The site on this PilZ domain-containing protein from Cystobacterineae posed a problem of mixed chemistry. Its exposed strands offered aromatic rings and backbone hydrogen-bonding groups, but these lay among arginines and acidic residues. A binder had to cover the greasy parts without stranding the charges.

The target: MSSSSSQGRDKRVYPRIQVALTAHCRIGNRFIRDAVADLSEGGLYLRTREPAREGTAVRVALALPFADGPRYCTLVGSVARVDRDSRGLTKGLGVSFETIETEVPDREALKGFLAKAG

The starting binder, a nanobody: QVQLQESGGGLVQAGGSLRLSCAASGRTDSINIMGWFRQAPGKEREFVAAIILIPGSTNYADSVKGRFTISRDNAKNTVYLQMNSLKPEDTAVYYCAAAIVIGHLYEFKYWGQGTQVTVSS

Predicted starting complex, target first:
């Protein structure tokens, strides 16, 4: 976010960056493969057609790209928001992370990735 | 076209440990999730643990977190379930399973014959 005067437009606690990362996820009792479209310290947006309700547990496995190779991590959280298309079908899920459920090395990899990208 | 063979089950006292193995053979190139389910007498089959082979993410049912560890052979064709601090309620037939992706959804299509784990008090 460069020089923005858009007060009140961005209510997220954590800045988000745009990404295009393939993720393997557990949502409730189902496993899926879909893309992460944005990522921050506090959450991510999963571009998926998989239906889910707010509060559903989510684990997202992905490879964070670094100059010396990918760092594999699992990000743990829950569905905070369900985006739907004009037909009412799921088109994406906002996931809010739960810090105590994500292992320390995975949280540190995320921080390192975001600091490099940011 | 995928064959799964479990091993390592048996009788163990409460508080003890067992290590289950599952070897996959056949057309394994499409397999990216392998896991374990269990079925106790009179109960429905339940999820225990799974590993997403690439990038290597593990998932556990709440009832086994901290006691069970799923891992894999570097050769990618074998997964293990290390079961520590076993309780009588862990008594069940344990099934290895493998999932293929159909569209965006993984389905567990391949199943082993099961291995009995009995935990005596």
């Amino acid at each position: 976010m460069s020089s923005s005067s858009s007060q009140g437009r961005d209510k997220r606690v954590y800045p988000r960056i745009q990404v295009a990362l393939t993720a393997h996820c557990r949502i409730g009792n189902r496993f899926i493969r879909d893309a992460v479209a944005d990522l921050s310290e506090g959450g991510l947006y999963l571009r998926t057609r998989e239906p889910a309700r707010e509060g559903t547990a989510v684990r997202v496995a992905l490879a964070l790209p670094f100059a010396d190779g990918p760092r594999y991590c699992t990000l743990v959280g829950s569905v905070a928001r369900v985006d739907r298309d004009s037909r009412g079908l799921t088109k994406g899920l906002g996931v809010s992370f739960e810090t105590i459920e994500t292992e320390v090395p995975d949280r540190e990899a995320l921080k390192g990735f975001l600091a490099k990208a940011g | 076209q995928v064959q799964l063979q479990e091993s390592g089950g048996g009788l163990v006292q409460a508080g003890g440990s067992l290590r289950l193995s599952c070897a996959a053979s056949g057309r394994t190139d499409s397999i990216n999730i392998m896991g374990w389910f269990r079925q106790a007498p009179g109960k429905e089959r339940e999820f225990v643990a799974a590993i997403i082979l690439i990038p290597g993410s593990t998932n556990y049912a709440d009832s086994v977190k901290g006691r069970f560890t799923i891992s894999r052979d570097n050769a990618k064709n074998t997964v293990y379930l290390q079961m520590n601090s076993l309780k009588p309620e862990d008594t069940a037939v344990y099934y290895c399973a493998a999932a293929i992706v159909i569209g965006h959804l993984y389905e567990f299509k391949y199943w082993g014959q099961g291995t009995q784990v009995t935990v005596s008090s």

All structures and outcomes here came from computation, and none from an assay. Numbering runs sequentially along each chain, without an antibody scheme. Every swap was in the binder, and each design was compared with the baseline, the best design up to that point.

## Design 1

The first swaps were I to T at position 33 and F to H at position 108. Both original side chains lay against target F31. The predicted advantage went to the baseline, by a wide margin, and the variant had no reliable pose. Making both neighbors of an exposed ring more polar may have weakened its hydrophobic enclosure.

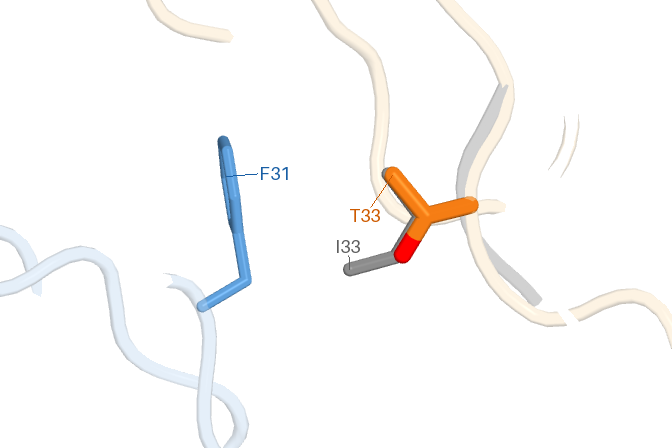
I to T at position 33 beside target F31, overlaid on the baseline pose, with the old side chain gray, the new one orange and target residues blue. Throughout, dashed lines are the polar contacts of just the one model drawn; the discussion ignores those that don't recur across predictions.

## Design 2

This design combined A to S at position 50 with Y to L at position 106. A50 touched target F31, while Y106 hydrogen-bonded to target H24, paired backbones with F31 and lay along F31 to R33. The swaps rendered the binder far less sticky in the model, with no convincing placement. Leucine perhaps could not cover the strand as a ring had, though serine's polarity may also have mattered.

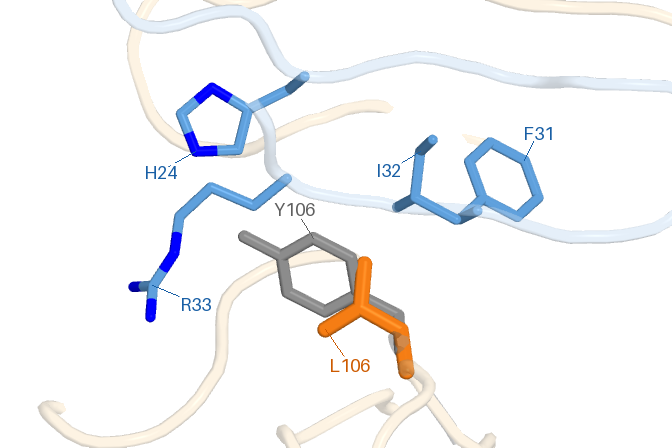
Y to L at position 106, overlaid on the baseline pose, with target H24, F31, I32 and R33.

## Design 3

Next came I to F at position 52 and L to R at position 105. I52 rested on target H24 and F31, and L105 on target R30. Predicted binding improved, and both swaps entered the baseline.

F52 kept the same partners, and binder P55 now reached H24. R105 formed a salt bridge with target E50, despite sitting near the like charge of R30. Either the broader ring or the new ion pair could have supplied the gain.

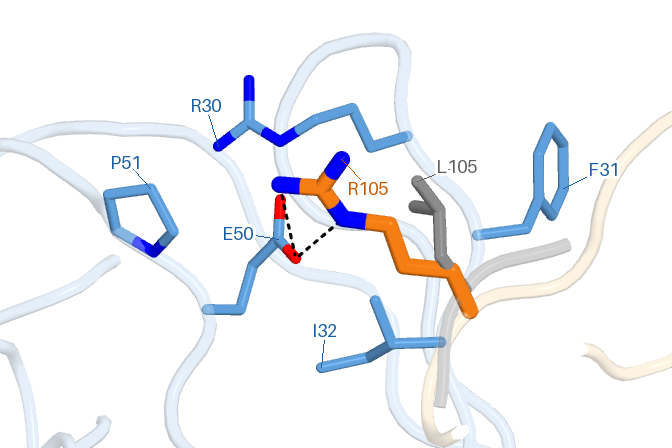
L to R at position 105, with target R30, E50 and their neighbors.

## Design 4

The swaps were S to R at position 57, where serine hydrogen-bonded to target T74, and F to L at position 108, over target F31. The modelled complex seemed much more loosely bound, and its geometry was uncertain. Arginine may have been too long to replace a short polar contact, but its effect could not be separated from leucine's.

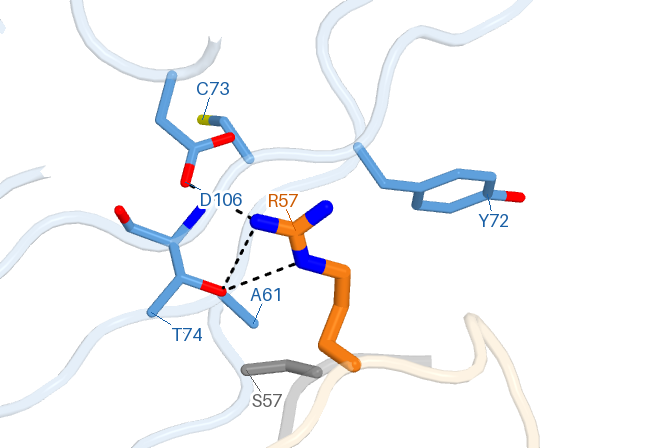
S to R at position 57, with target A61, Y72 and T74.

## Design 5

Here F to V at position 52 accompanied H to W at position 104. F52 covered target H24 and F31; H104 touched target I32, D34 and E50 and paired backbones with R33. Per the model, the swaps probably lowered affinity sharply.

V52 no longer reached F31. W104 kept the backbone pairing and hydrogen-bonded to E50, but traded D34 for R49. The lost coverage of F31 was one plausible cause.

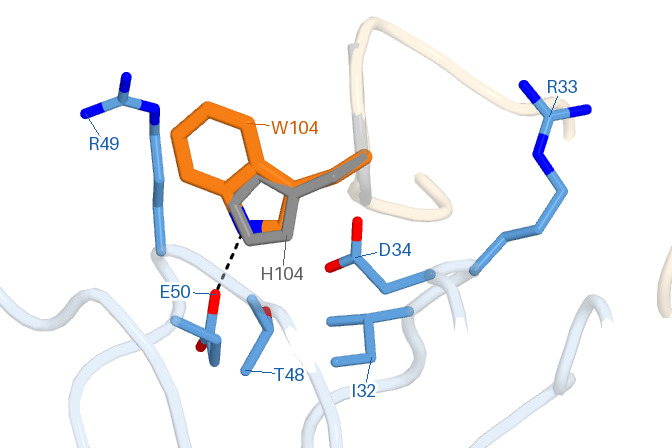
H to W at position 104, with target I32, R33, D34, R49 and E50.

## Design 6

This design carried T to P at position 58 and Y to F at position 106. The backbone of T58 bonded to target R59, and Y106 bonded to target H24 while lying along F31 to R33. The result was a tighter predicted binder, which became the baseline.

P58 preserved the backbone bond, possibly while stiffening its loop. F106 kept the strand contacts and now simply rested against H24, which gained a hydrogen bond from binder I54's backbone and lost contact with P55. The tyrosine hydroxyl was apparently dispensable.

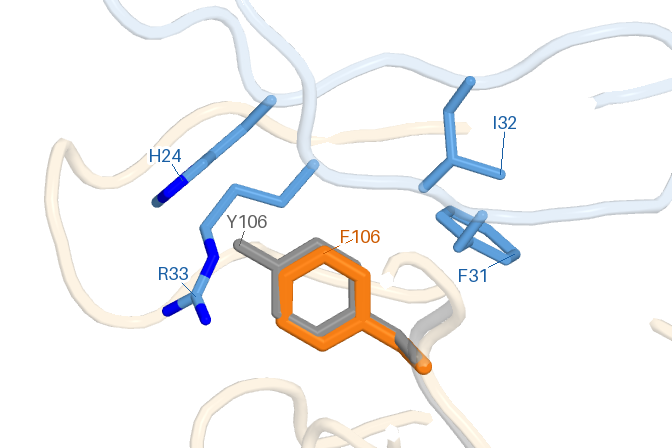
Y to F at position 106, with target H24, F31, I32 and R33.

## Design 7

N to R at position 59 came with F to L at position 108. N59 lay against target R26 and F31 and hydrogen-bonded to target R59; F108 also met F31. The prediction strongly favored the baseline and gave the variant no dependable pose. A positive charge between target arginines was a likely liability, although the leucine may have contributed.

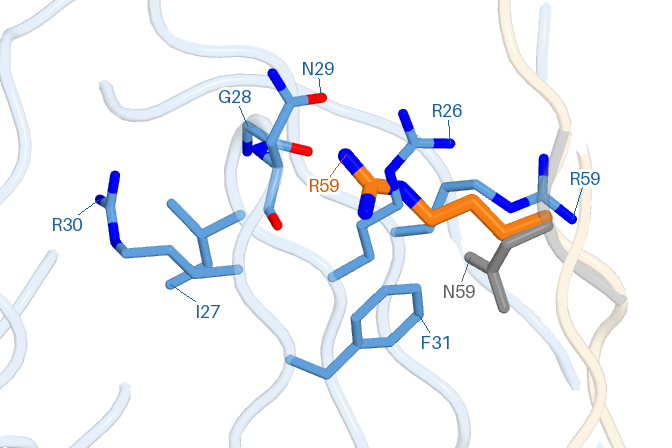
N to R at position 59, overlaid on the baseline pose, with target R26, F31 and R59.

## Design 8

The swaps were F to T at position 52 and F to L at position 108. Both rings touched target F31, and F52 also reached target H24 and C25. The binder came out far less sticky in the calculation, without a settled orientation. Shrinking both side chains probably left F31 poorly covered.

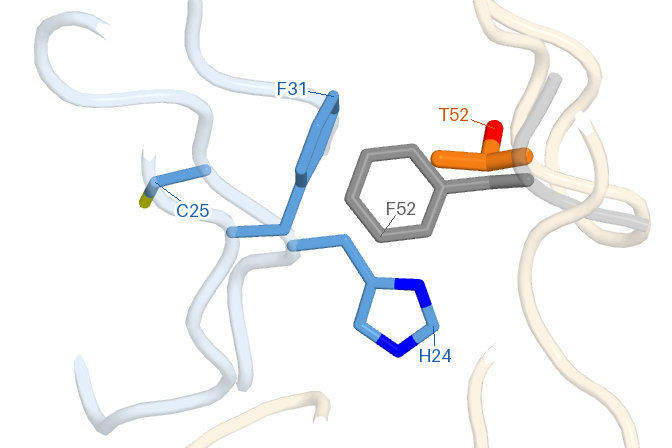
F to T at position 52, with target H24, C25 and F31.

## Design 9

This design joined P to I at position 55 with F to V at position 108. P55 sat on target A61 and Y72, and F108 on target F31. Predicted binding was essentially unaffected, so the baseline stayed.

I55 added a contact with target H24, while V108 had no persistent partner and binder I54 lost its bond to H24. Gains and losses may have cancelled. Evidently the ring at 108 was not indispensable in every setting.

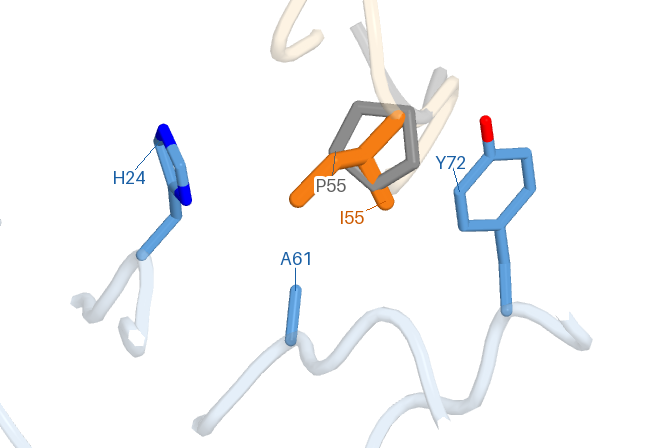
P to I at position 55, with target H24, A61 and Y72.

## Design 10

A to V at position 50 was paired with G to A at position 103. A50 touched target F31, and G103 only grazed target R33. The computed complex seemed more loosely bound.

V50 still met F31, and A103 made no lasting contact. These contacts explained little; crowding or an altered loop shape was possible.

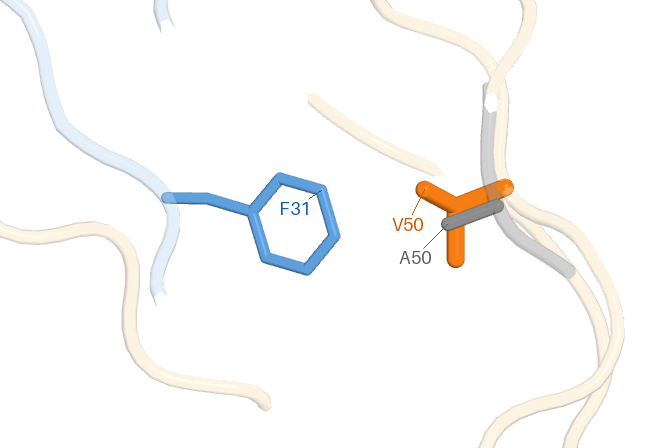
A to V at position 50, with target F31.

## Design 11

The swaps were F to Y at position 52, which covered target H24, C25 and F31, and I to V at position 54, whose backbone bonded to H24. According to the model, affinity probably fell.

Y52 kept H24 and F31 and hydrogen-bonded to the C25 backbone, while V54 only brushed H24. The new bond may not have repaid the lost one and the cost of taking a hydroxyl out of water.

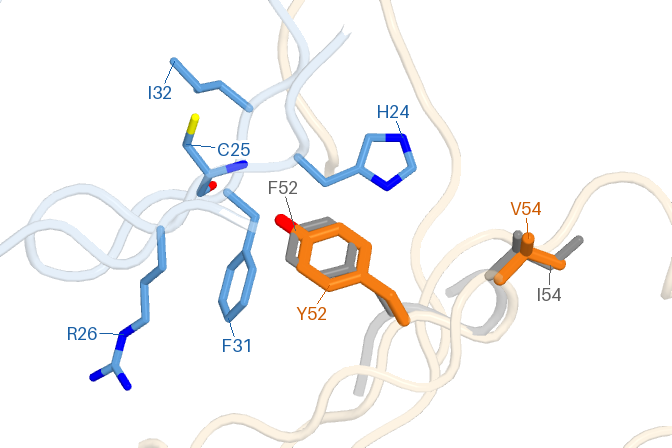
F to Y at position 52 and I to V at position 54, with target H24, C25 and F31.

## Design 12

Here N to D at position 59 went with H to K at position 104. N59 met target R26, F31 and R59; H104 hydrogen-bonded to target D34, E50 and the R33 backbone. This made a much looser predicted binder.

D59 formed salt bridges with target R26 and R59, and K104 with D34, but they gave up F31 and E50 respectively. Binder F52, I54 and P55 also lost contacts, and binder K65 approached the like charge of target R59. Exposed ion pairs apparently could not compensate for the poorer fit.

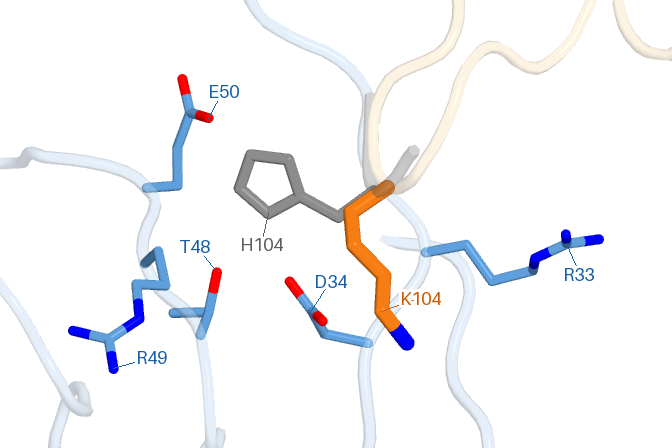
H to K at position 104, with target R33, D34 and E50.

## Design 13

This design combined G to L at position 103, which skimmed target R33, with F to I at position 106, which spanned target H24 and F31 to R33. The baseline held a large predicted advantage, and the variant could not be placed reliably. Losing the flat ring, or burdening a flexible glycine position, could have disturbed the strand pairing.

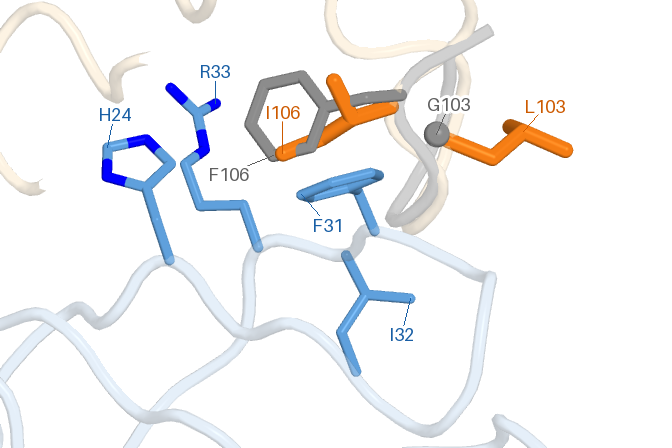
F to I at position 106 and G to L at position 103, with target H24, F31, I32 and R33.

## Design 14

F to W at position 52 came with F to I at position 108. Both phenylalanines touched target F31, with F52 also on target H24 and C25. Modelled stickiness dropped steeply.

W52 kept those partners, but I108 had no stable contact. Binder I54 lost its bond to H24, and P55 left target A61, suggesting that the larger ring displaced its own loop.

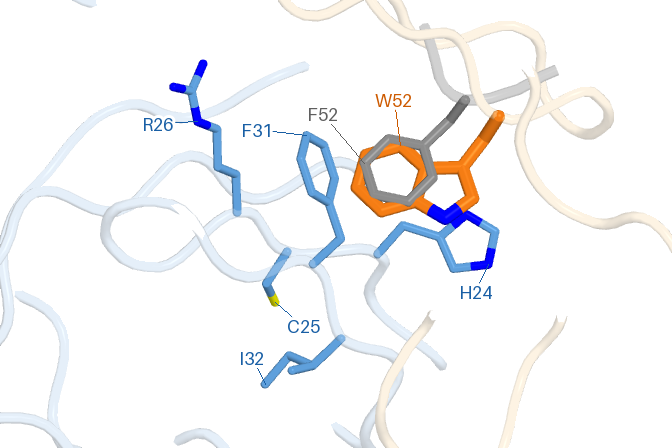
F to W at position 52, with target H24, C25 and F31.

## Design 15

The swaps were P to F at position 55, on target A61 and Y72, and V to L at position 101, on target R33. Binding improved in the prediction, and both were carried forward.

F55 spread across target H24, A61, L62, A63 and Y72, although binder I54 lost its bond to H24. L101 stayed on R33. Fuller coverage of a largely hydrophobic patch was the likely reason, though neither swap was tested alone.

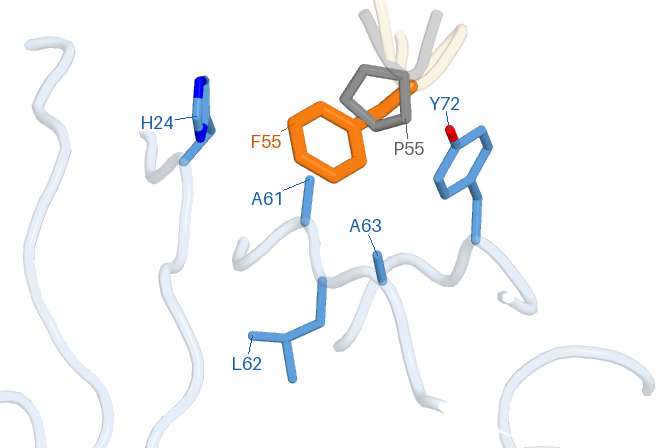
P to F at position 55, with target H24, A61, L62, A63 and Y72.

## Design 16

This design made F to P at position 55, on the patch around target A61 and Y72, and H to R at position 104, which bonded to target R33, D34 and E50. The predicted complex seemed more loosely bound.

P55 retained only Y72, and binder F52 lost target C25. R104 kept the R33 backbone pairing and formed a salt bridge with D34 but, like lysine, abandoned E50. Either retreat could have been costly.

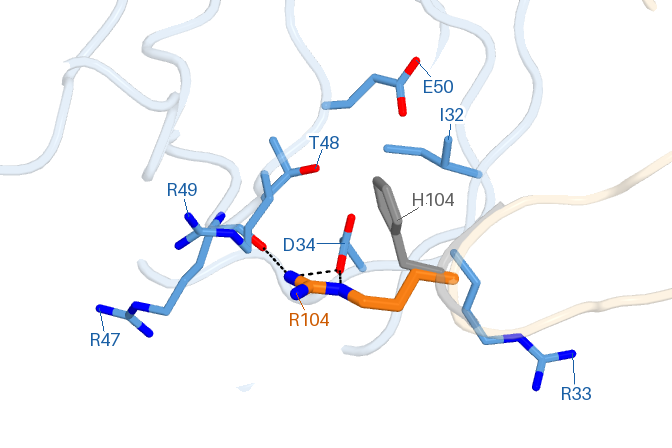
H to R at position 104, with target R33, D34 and E50.

## Design 17

N to G at position 59 accompanied R to P at position 105. N59 contacted target R26, F31 and R59, and R105 was ion-paired with target E50. The model indicated much lower affinity and found no trustworthy pose. Both side-chain interactions were removed, and proline may also have distorted the strand-pairing loop.

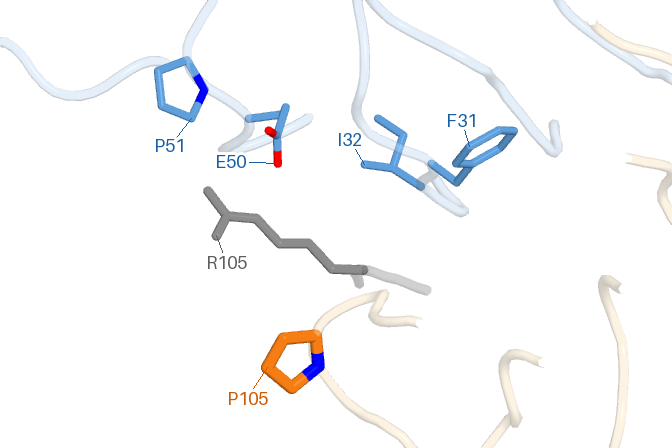
R to P at position 105, overlaid on the baseline pose, with target I32, E50 and P51.

## Design 18

The swaps were P to S at position 58, whose backbone bonded to target R59, and F to R at position 106, which lay across target H24 and F31 to R33. The variant was a far looser predicted binder, with no well-defined placement. Replacing a ring with a positive charge beside target R33 seemed the likelier culprit.

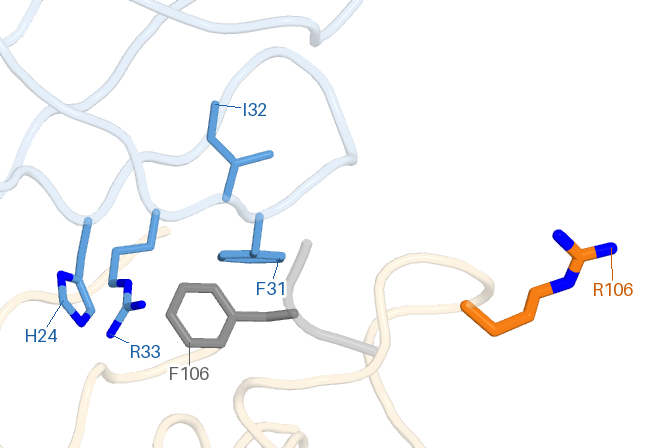
F to R at position 106, overlaid on the baseline pose, with target H24, F31, I32 and R33.

## What the predictions favored

Design 15 was the best overall, with a confidently modelled interface and far better predicted binding than the start. It carried F52, F55, P58, L101, R105 and F106.

Its sequence: QVQLQESGGGLVQAGGSLRLSCAASGRTDSINIMGWFRQAPGKEREFVAAIFLIFGSPNYADSVKGRFTISRDNAKNTVYLQMNSLKPEDTAVYYCAAAILIGHRFEFKYWGQGTQVTVSS

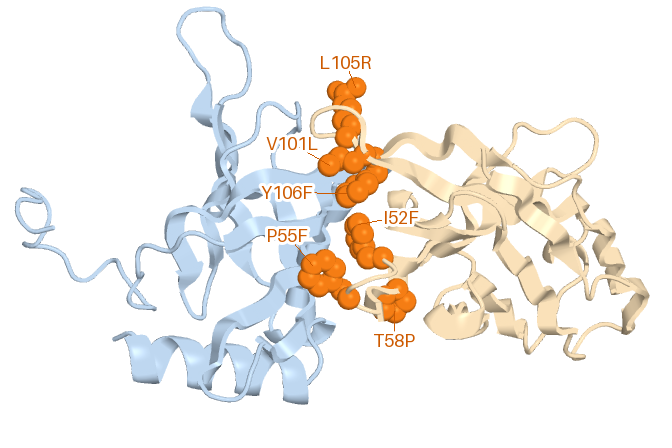
The final complex, with the target pale blue, the binder pale orange and side chains that differ from the start as orange spheres.

Because swaps came in pairs, preferences at single positions remained inferences. The predictions favored enclosing target F31 with binder I33, F47, a small A50 and phenylalanines at 52, 106 and, less strictly, 108. Another phenylalanine at 55 suited the patch around target A61 and Y72, and leucine at 101 fitted against R33.

Around that core, they favored backbone pairing from binder 104 and 106 to target R33 and F31, and backbone bonds from 58 and 60 to target R59 and R26. The preferred polar side chains were serine at 57 for target T74, neutral asparagine at 59 by the arginines, histidine at 104 between D34 and E50, and arginine at 105 for E50. Framework K65 also paired with target E101.

They argued against nonaromatic residues at 106, anything smaller or larger than phenylalanine at 52, added bulk at 50 or 103, and charge at 59 or a lysine or arginine at 104, even where it promised a salt bridge.